User: The target is the bacterial ribosomal silencing factor RsfS, and the binder is a nanobody. Numbering is sequential along each chain.

Target sequence: MNIDKLAQAIEVLTDMKARDGKIIEVGPYCSYADYFVVVSATSTVHAQAMSSALRSLANGSANPEGYNTGQWILNDLGDIVVHIFLQETRSYYQFDKLWSHAPTVAIDFTPGQHQDIHKQVLSM

Starting nanobody, the first incumbent: EVQLVESGGGLVQTGDSLRLSCAASGSISRILFMAWFRQAPGKQRELVARVFDNGATNYADFAKVRFTISRDTAKQTVYLQMSSLRPEDTAVYYCAVPSMMNIYWGQGTQVTVSS

Computed backbone of the complex, before any changes:
Amino acid sequence: MNIDKLAQAIEVLTDMKARDGKIIEVGPYCSYADYFVVVSATSTVHAQAMSSALRSLANGSANPEGYNTGQWILNDLGDIVVHIFLQETRSYYQFDKLWSHAPTVAIDFTPGQHQDIHKQVLSM
Amino acid sequence: EVQLVESGGGLVQTGDSLRLSCAASGSISRILFMAWFRQAPGKQRELVARVFDNGATNYADFAKVRFTISRDTAKQTVYLQMSSLRPEDTAVYYCAVPSMMNIYWGQGTQVTVSS
């Protein structure tokens, strides 16, 4: 598992002003990733911008799944998948509740604050 | 359009067993888990059991002893074996299949347990 890549992704999302972020340890339940990072966007354009900013961390996919609509974008970084939701879409699907059984850490997107992602993930 | 087709519901007596089945009409990629929910008249829909992509299971407290969830991955089918049924198990039972980019729901199948 690449904790440095997770921290890099969160730094990008923080710089892009993502909202309501969570890290979910899905590895015990899921074969597609070790972690989901779930964030909200304020608009479809904001969601697309965040997705584009993450592309340097991805395997070079030109069009992440859901990019064209901007309502739910799946950004595959390998062991880490970043779910970018338009806020009303996140509420509609109740995505967070699907993982209520899994360890979860809230992401602090406060400007000027530094969250120790390595320490929080290791304590999950 | 992929549809979930539920079967196996019906009217039974207290103490009886039933096996519910739910099959997808087409291919669903990247399934996160398959689940059964139920809704009794006047109550909110509640989880009964789920089986995750890796085979792990999770049960509601009322279901842990009497119900068993299983799946056939090749057929995209999930089962709920219900034993020692009681009148309070009377509900519409719904199949759900969350995937990476969608959540599929079945139409529901009625289970009625008479005393």

Every structure and every binding effect discussed here is computed; none is measured.

User: I'm thinking about tryptophan in place of Asn54 for the binder. This CDR2 residue hydrogen-bonds to the backbone of the target's Pro28 and packs against its Tyr29. Worth it?

Model: Probably not; binding is predicted to fall a long way, so the incumbent stays. The new side chain can't be placed with confidence. Tryptophan is far bulkier than asparagine, and this spot may not have room for it.

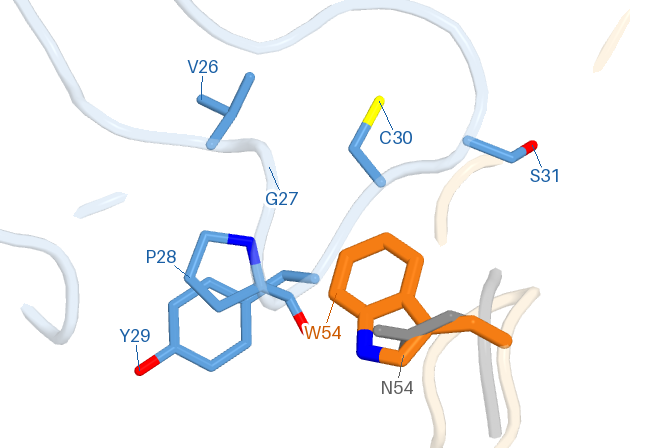
Tryptophan (orange) in place of the binder's Asn54 (gray), laid onto the earlier design's pose, with target residues including Pro28, Tyr29 and Cys30 in blue. The close-ups each come from a single predicted structure, whose polar contacts are dashed; the text follows the consensus of the predictions, so the two can differ.

User: Next, a double mutant: valine in place of Ile31 and leucine in place of Phe52. Ile31, in CDR1, makes a backbone hydrogen bond to the target's Tyr32. Phe52, in CDR2, packs against Tyr29 and His101. Is this variant going to bind the target worse?

Model: Yes, worse, by prediction, and neither mutation is kept. Neither new side chain has a reliable position, so the contacts don't explain the drop. As the two mutations came together, neither can be blamed on its own.

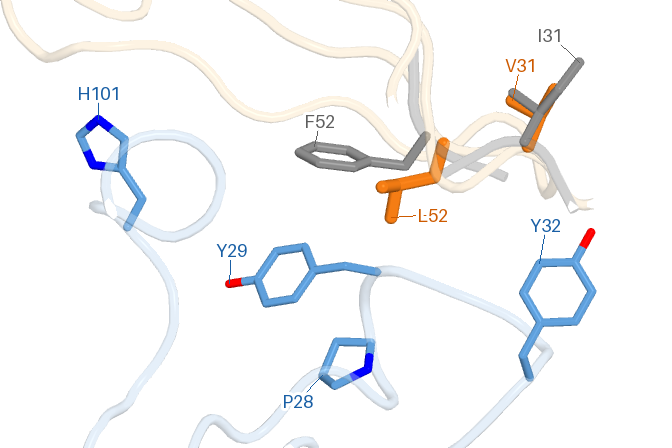
Leucine in place of Phe52 and valine in place of Ile31 on the binder, near the target's Pro28, Tyr29, Tyr32 and His101.

User: What about glycine in place of Phe52, on its own? That removes the whole side chain that rests on Tyr29 and His101. Would this variant hurt the binder's grip on the target?

Model: No, it is predicted to improve it, and Gly52 joins the incumbent. Glycine hardly reaches Tyr29, but neighbors shift. The binder's Leu32 now meets the target's Cys30 instead of Trp99, Phe33 adds Trp99, and Phe37 adds Lys97, while Met100 loses Phe36. Plausibly, the bulky ring was keeping its neighbors from settling.

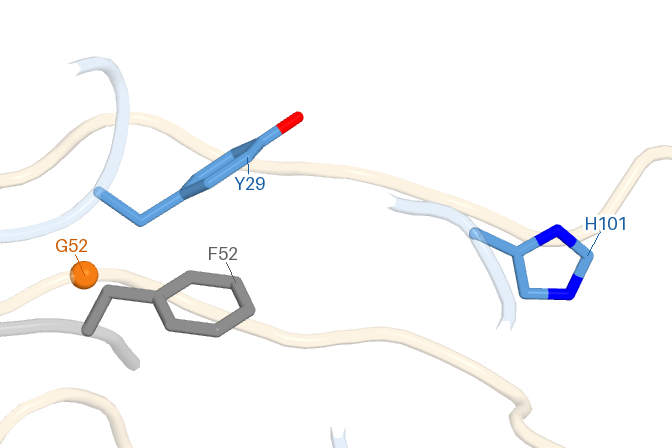
Glycine in place of the binder's Phe52, near the target's Tyr29 and His101.

User: Arg50, also in CDR2, packs on Tyr29 and hydrogen-bonds to the backbone of the target's Leu98. What's lysine in place of Arg50 likely to do to binding? The positive charge is kept.

Model: Likely diminish it, and by a large margin in the predictions, so Arg50 stays. Lysine still packs on Tyr29 but loses the hydrogen bond to Leu98. The probable trouble is a charge left at the interface with no partner.

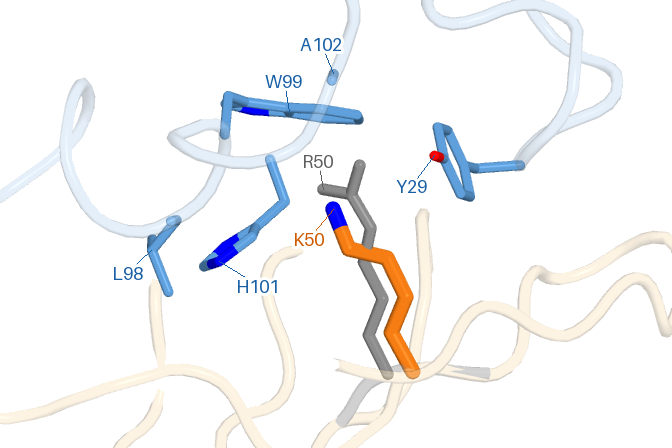
Lysine in place of the binder's Arg50, near the target's Tyr29, Leu98, Trp99 and His101.

User: Now CDR3. Met101 packs against the target's Glu65, Trp72 and Leu74. In which direction does valine in place of Met101 push binding?

Model: Nowhere, by prediction; it stays put, and the incumbent keeps Met101. The shorter valine touches only Glu65. Elsewhere, the binder's Leu47 picks up Ser100 and Arg50 gains a hydrogen bond to that residue's backbone, though Arg50 no longer packs on Tyr29. Those gains may offset the losses.

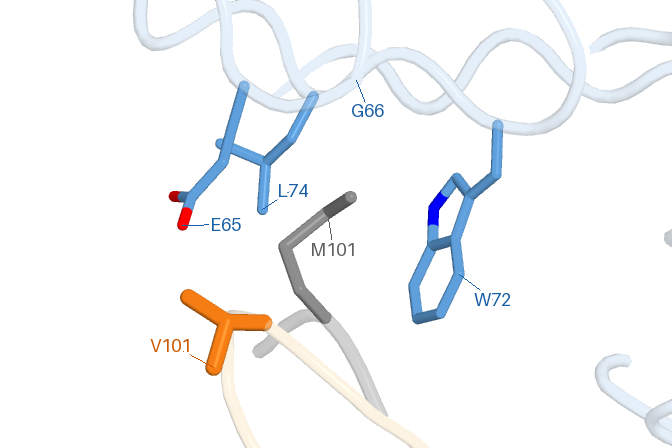
Valine in place of the binder's Met101, near the target's Glu65, Gly66, Trp72 and Leu74.

User: Arg30 in CDR1 forms a salt bridge with the target's Glu65 and packs on Tyr32. Is isoleucine in place of Arg30 something I'd regret ordering, binding-wise?

Model: Probably; binding is predicted to get much worse, and Arg30 remains. Isoleucine has no confident placement. It also has no charge to pair with Glu65, which is the likeliest reason for the loss.

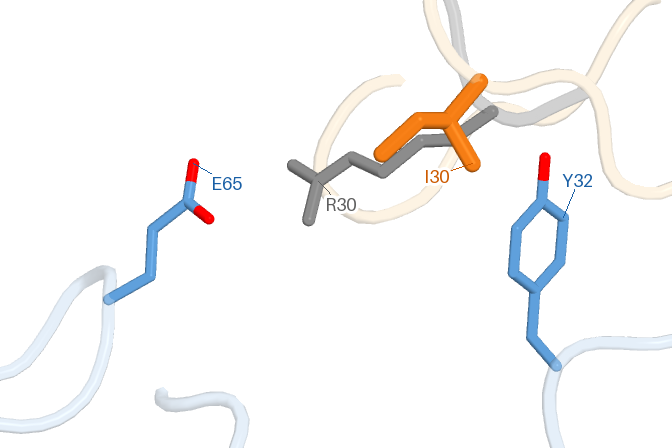
Isoleucine in place of the binder's Arg30, near the target's Tyr32 and Glu65.

User: I'm thinking about another pair: asparagine in place of Asp53 and valine in place of Ile103. Asp53, in CDR2, shares a backbone-to-backbone hydrogen bond with Tyr29, packs on Cys30, and hydrogen-bonds to both the side chain and the backbone of Ser31. Ile103, in CDR3, packs on Trp72, Tyr93, Phe95 and Leu98. Worth it?

Model: Probably, yes. A large gain in binding is predicted, and both mutations enter the incumbent. Asn53 keeps everything except the bond to Ser31's side chain, and Val103 keeps Tyr93 and Leu98. Leu47 now packs on Ser100, and Arg50 hydrogen-bonds to its backbone. These modest changes don't account for so large a gain, and the credit can't be divided between the two.

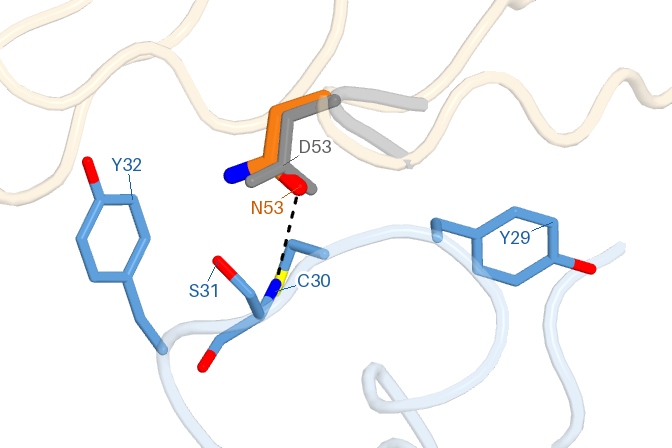
Asparagine in place of the binder's Asp53, near the target's Tyr29, Cys30, Ser31 and Tyr32.

User: Then serine in place of the new Asn53, which holds Tyr29 through its backbone, packs on Cys30 and hydrogen-bonds to Ser31's backbone. Is that mutant going to bind the target worse?

Model: No, about equally, according to the predictions; Asn53 stays. Serine keeps only the backbone bond with Tyr29, while Met100 gains contact with Phe36. It seems the side chain matters less here than that backbone bond, which both residues make.

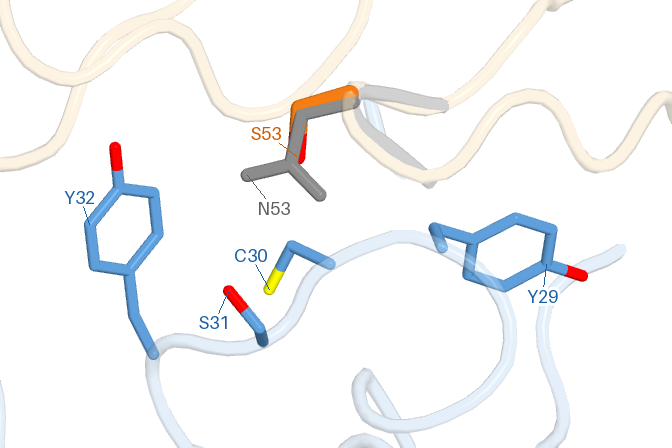
Serine in place of the binder's Asn53, near the target's Tyr29, Cys30, Ser31 and Tyr32.

User: Ile31 now only brushes Tyr32. Would serine in place of Ile31 hurt the binder's grip on the target?

Model: Yes, it is predicted to weaken binding severely, so Ile31 is retained. Serine brushes Tyr32 just as lightly, so direct contact doesn't explain the fall. Around it, Asn53 loses Cys30 and its bond to Ser31, and Arg45 loses a backbone hydrogen bond to Lys97. Leu32 regains Trp99, Gln44 bonds to Lys97 and Asn54 packs on Pro28. Perhaps a greasy side chain helps hold the CDR1 loop in shape.

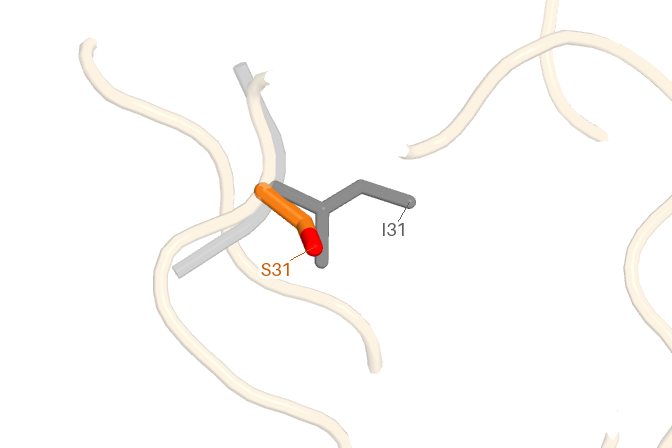
Serine in place of the binder's Ile31, with no target residue close enough to be drawn.

User: Another double mutant: isoleucine in place of Arg50 and lysine in place of Met101. Arg50 now packs on Tyr29 and Trp99 and hydrogen-bonds to the backbones of Leu98 and Ser100; Met101 packs on Glu65, Trp72 and Leu74. What's this likely to do to binding?

Model: Likely diminish it, the predictions say, and neither mutation is adopted. Ile50 packs on Tyr29 and His101 but makes no hydrogen bonds. Lys101 rests on Glu65 and Leu74 and bonds to Trp72's backbone. Contacts with Lys97 and Ser100 disappear from the binder's framework. Which mutation does the harm can't be told from the pair.

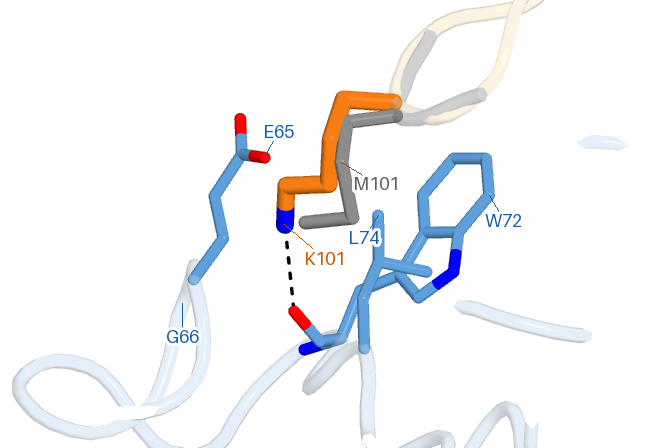
Lysine in place of the binder's Met101, near the target's Glu65, Gly66, Trp72 and Leu74.

User: Take position 50 alone, then, with the same Arg50 contacts at stake. In which direction does methionine in place of Arg50 push binding?

Model: Nowhere; predicted binding is about the same, and Arg50 stays. Methionine keeps Tyr29 but gives up Trp99 and both hydrogen bonds. Leu47 also loses Ser100, while Leu32 gains Trp99 and Asn58 gains a hydrogen bond to Tyr29. Unlike lysine, methionine brings no charge in need of a partner, which may be why it is tolerated.

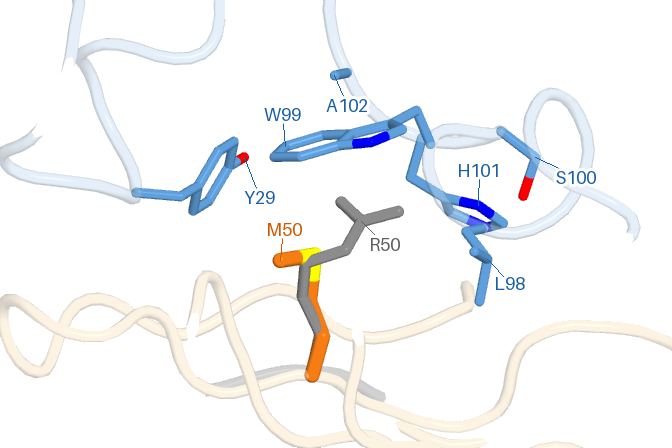
Methionine in place of the binder's Arg50, near the target's Tyr29, Leu98, Trp99, Ser100 and His101.

User: Asn58, at the far end of CDR2, packs on Tyr29. Is glycine in place of Asn58 something I'd regret ordering, binding-wise?

Model: Probably; binding is predicted to get worse, and Asn58 is kept. Glycine scarcely meets Tyr29. With no side chain, it has little to offer that ring.

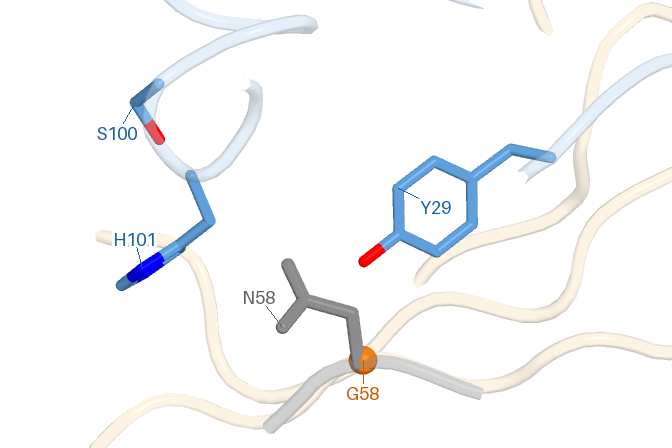
Glycine in place of the binder's Asn58, near the target's Tyr29, Ser100 and His101.

User: Back to Asn54, still bonded to Pro28's backbone and packed on Tyr29. I'm thinking about phenylalanine in its place. Worth it?

Model: Probably, yes. A gain in binding is predicted, and Phe54 joins the incumbent. The ring packs on Tyr29, Cys30 and Ser31. Ala56 now touches Pro28 and Tyr29, and Leu32 touches Trp99. The bond to Pro28 goes, as does Asn53's to Ser31. The wider aromatic contact probably outweighs them, with less bulk than tryptophan.

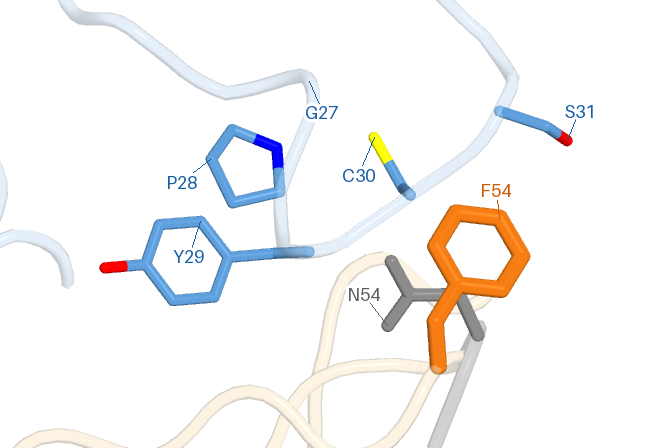
Phenylalanine in place of the binder's Asn54, near the target's Gly27, Pro28, Tyr29, Cys30 and Ser31.

User: Val103 packs on Tyr93 and Leu98. Is the mutant with lysine in place of Val103 going to bind the target worse?

Model: Yes, far worse, by prediction; Val103 stays. Lysine has no dependable position. A charged side chain is likely a poor match for the greasy surface valine covers.

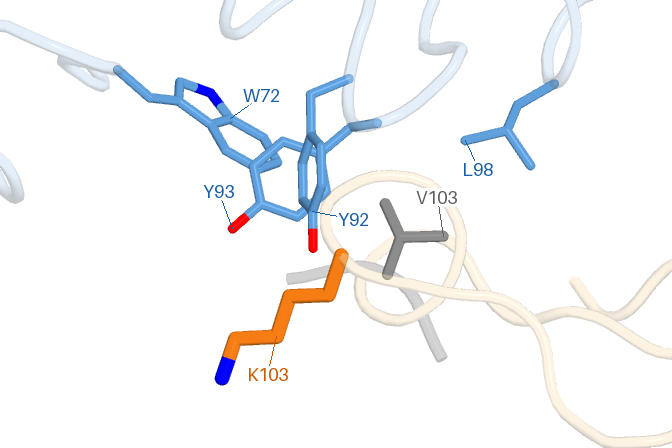
Lysine in place of the binder's Val103, laid onto the earlier design's pose, near the target's Trp72, Tyr92, Tyr93 and Leu98.

User: Asn58 now both packs on Tyr29 and hydrogen-bonds to it. Would aspartate in place of Asn58 hurt the binder's grip on the target?

Model: No, binding should hold steady in the predictions, and the incumbent is unchanged. Aspartate, close to asparagine in size, makes the same two contacts. The added negative charge seems to matter little here.

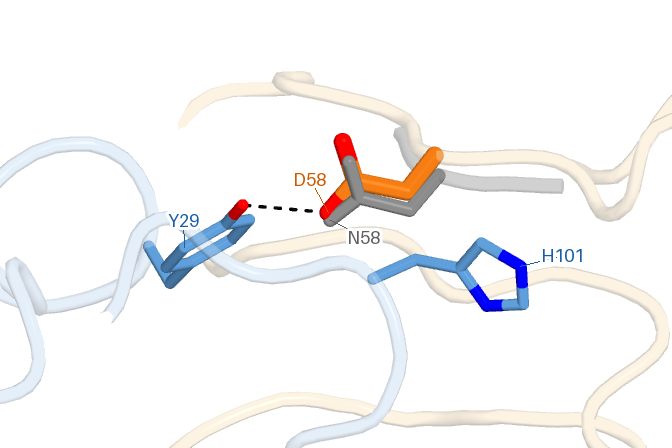
Aspartate in place of the binder's Asn58, near the target's Tyr29 and His101.

User: One more pair: tryptophan in place of Gly52, which barely meets Tyr29, and isoleucine in place of Val103, which packs on Tyr93 and Leu98. What's that likely to do to binding?

Model: Likely diminish it, and greatly, by prediction; both mutations are dropped. Neither side chain is placed with confidence, so the contacts offer no explanation, and the pair doesn't show which mutation is at fault.

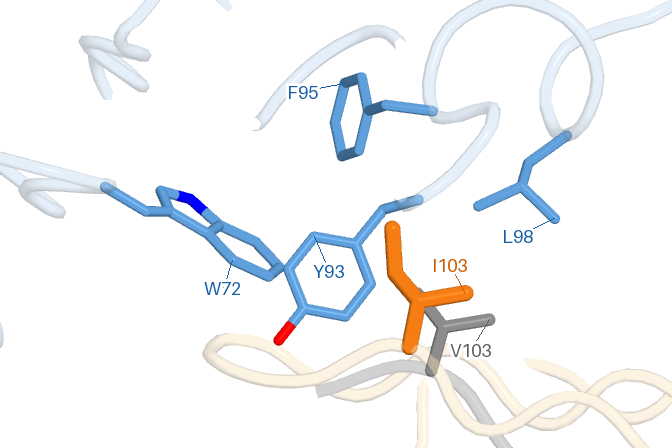
Isoleucine in place of the binder's Val103, near the target's Trp72, Tyr93, Phe95 and Leu98.

User: So which design is the overall best?

Model: The incumbent with Gly52, Asn53, Phe54 and Val103, which is predicted to bind far better than the start.

Best design: EVQLVESGGGLVQTGDSLRLSCAASGSISRILFMAWFRQAPGKQRELVARVGNFGATNYADFAKVRFTISRDTAKQTVYLQMSSLRPEDTAVYYCAVPSMMNVYWGQGTQVTVSS

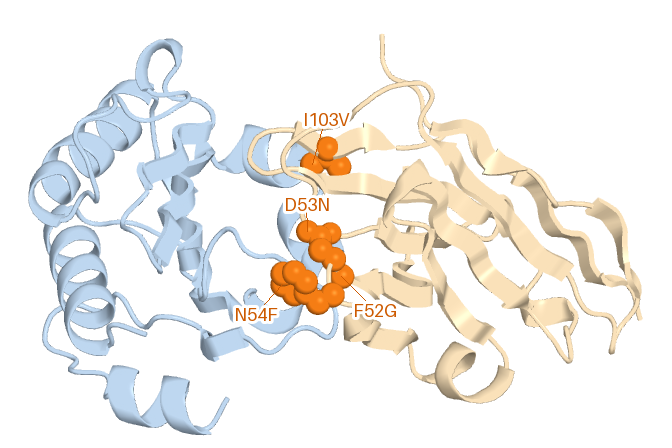
The whole complex, target in pale blue and binder in pale orange, with the side chains that differ from the start as orange spheres.

User: What does this target want from a binder?

Model: The predictions favor a positive charge at position 30, where arginine meets Glu65 and Tyr32. Around Tyr29, they favor glycine over phenylalanine at 52, phenylalanine at 54, and asparagine or aspartate at 58 rather than glycine. At 53, asparagine and serine do equally well, and both keep the backbone bond to Tyr29.

Position 50 accepts arginine or methionine, but not lysine. In CDR3, small, greasy valine suits 103, facing Tyr93 and Leu98, and methionine or valine serves at 101. Ile31 is worth keeping, though its contacts don't show why.

Avoid lysine at 50 and 103, and tryptophan at 54. Leucine or tryptophan at 52, isoleucine at 103 and lysine at 101 are only suspects, since each was tried in a losing pair. Likewise, the large gain from Asn53 and Val103 belongs to the two together.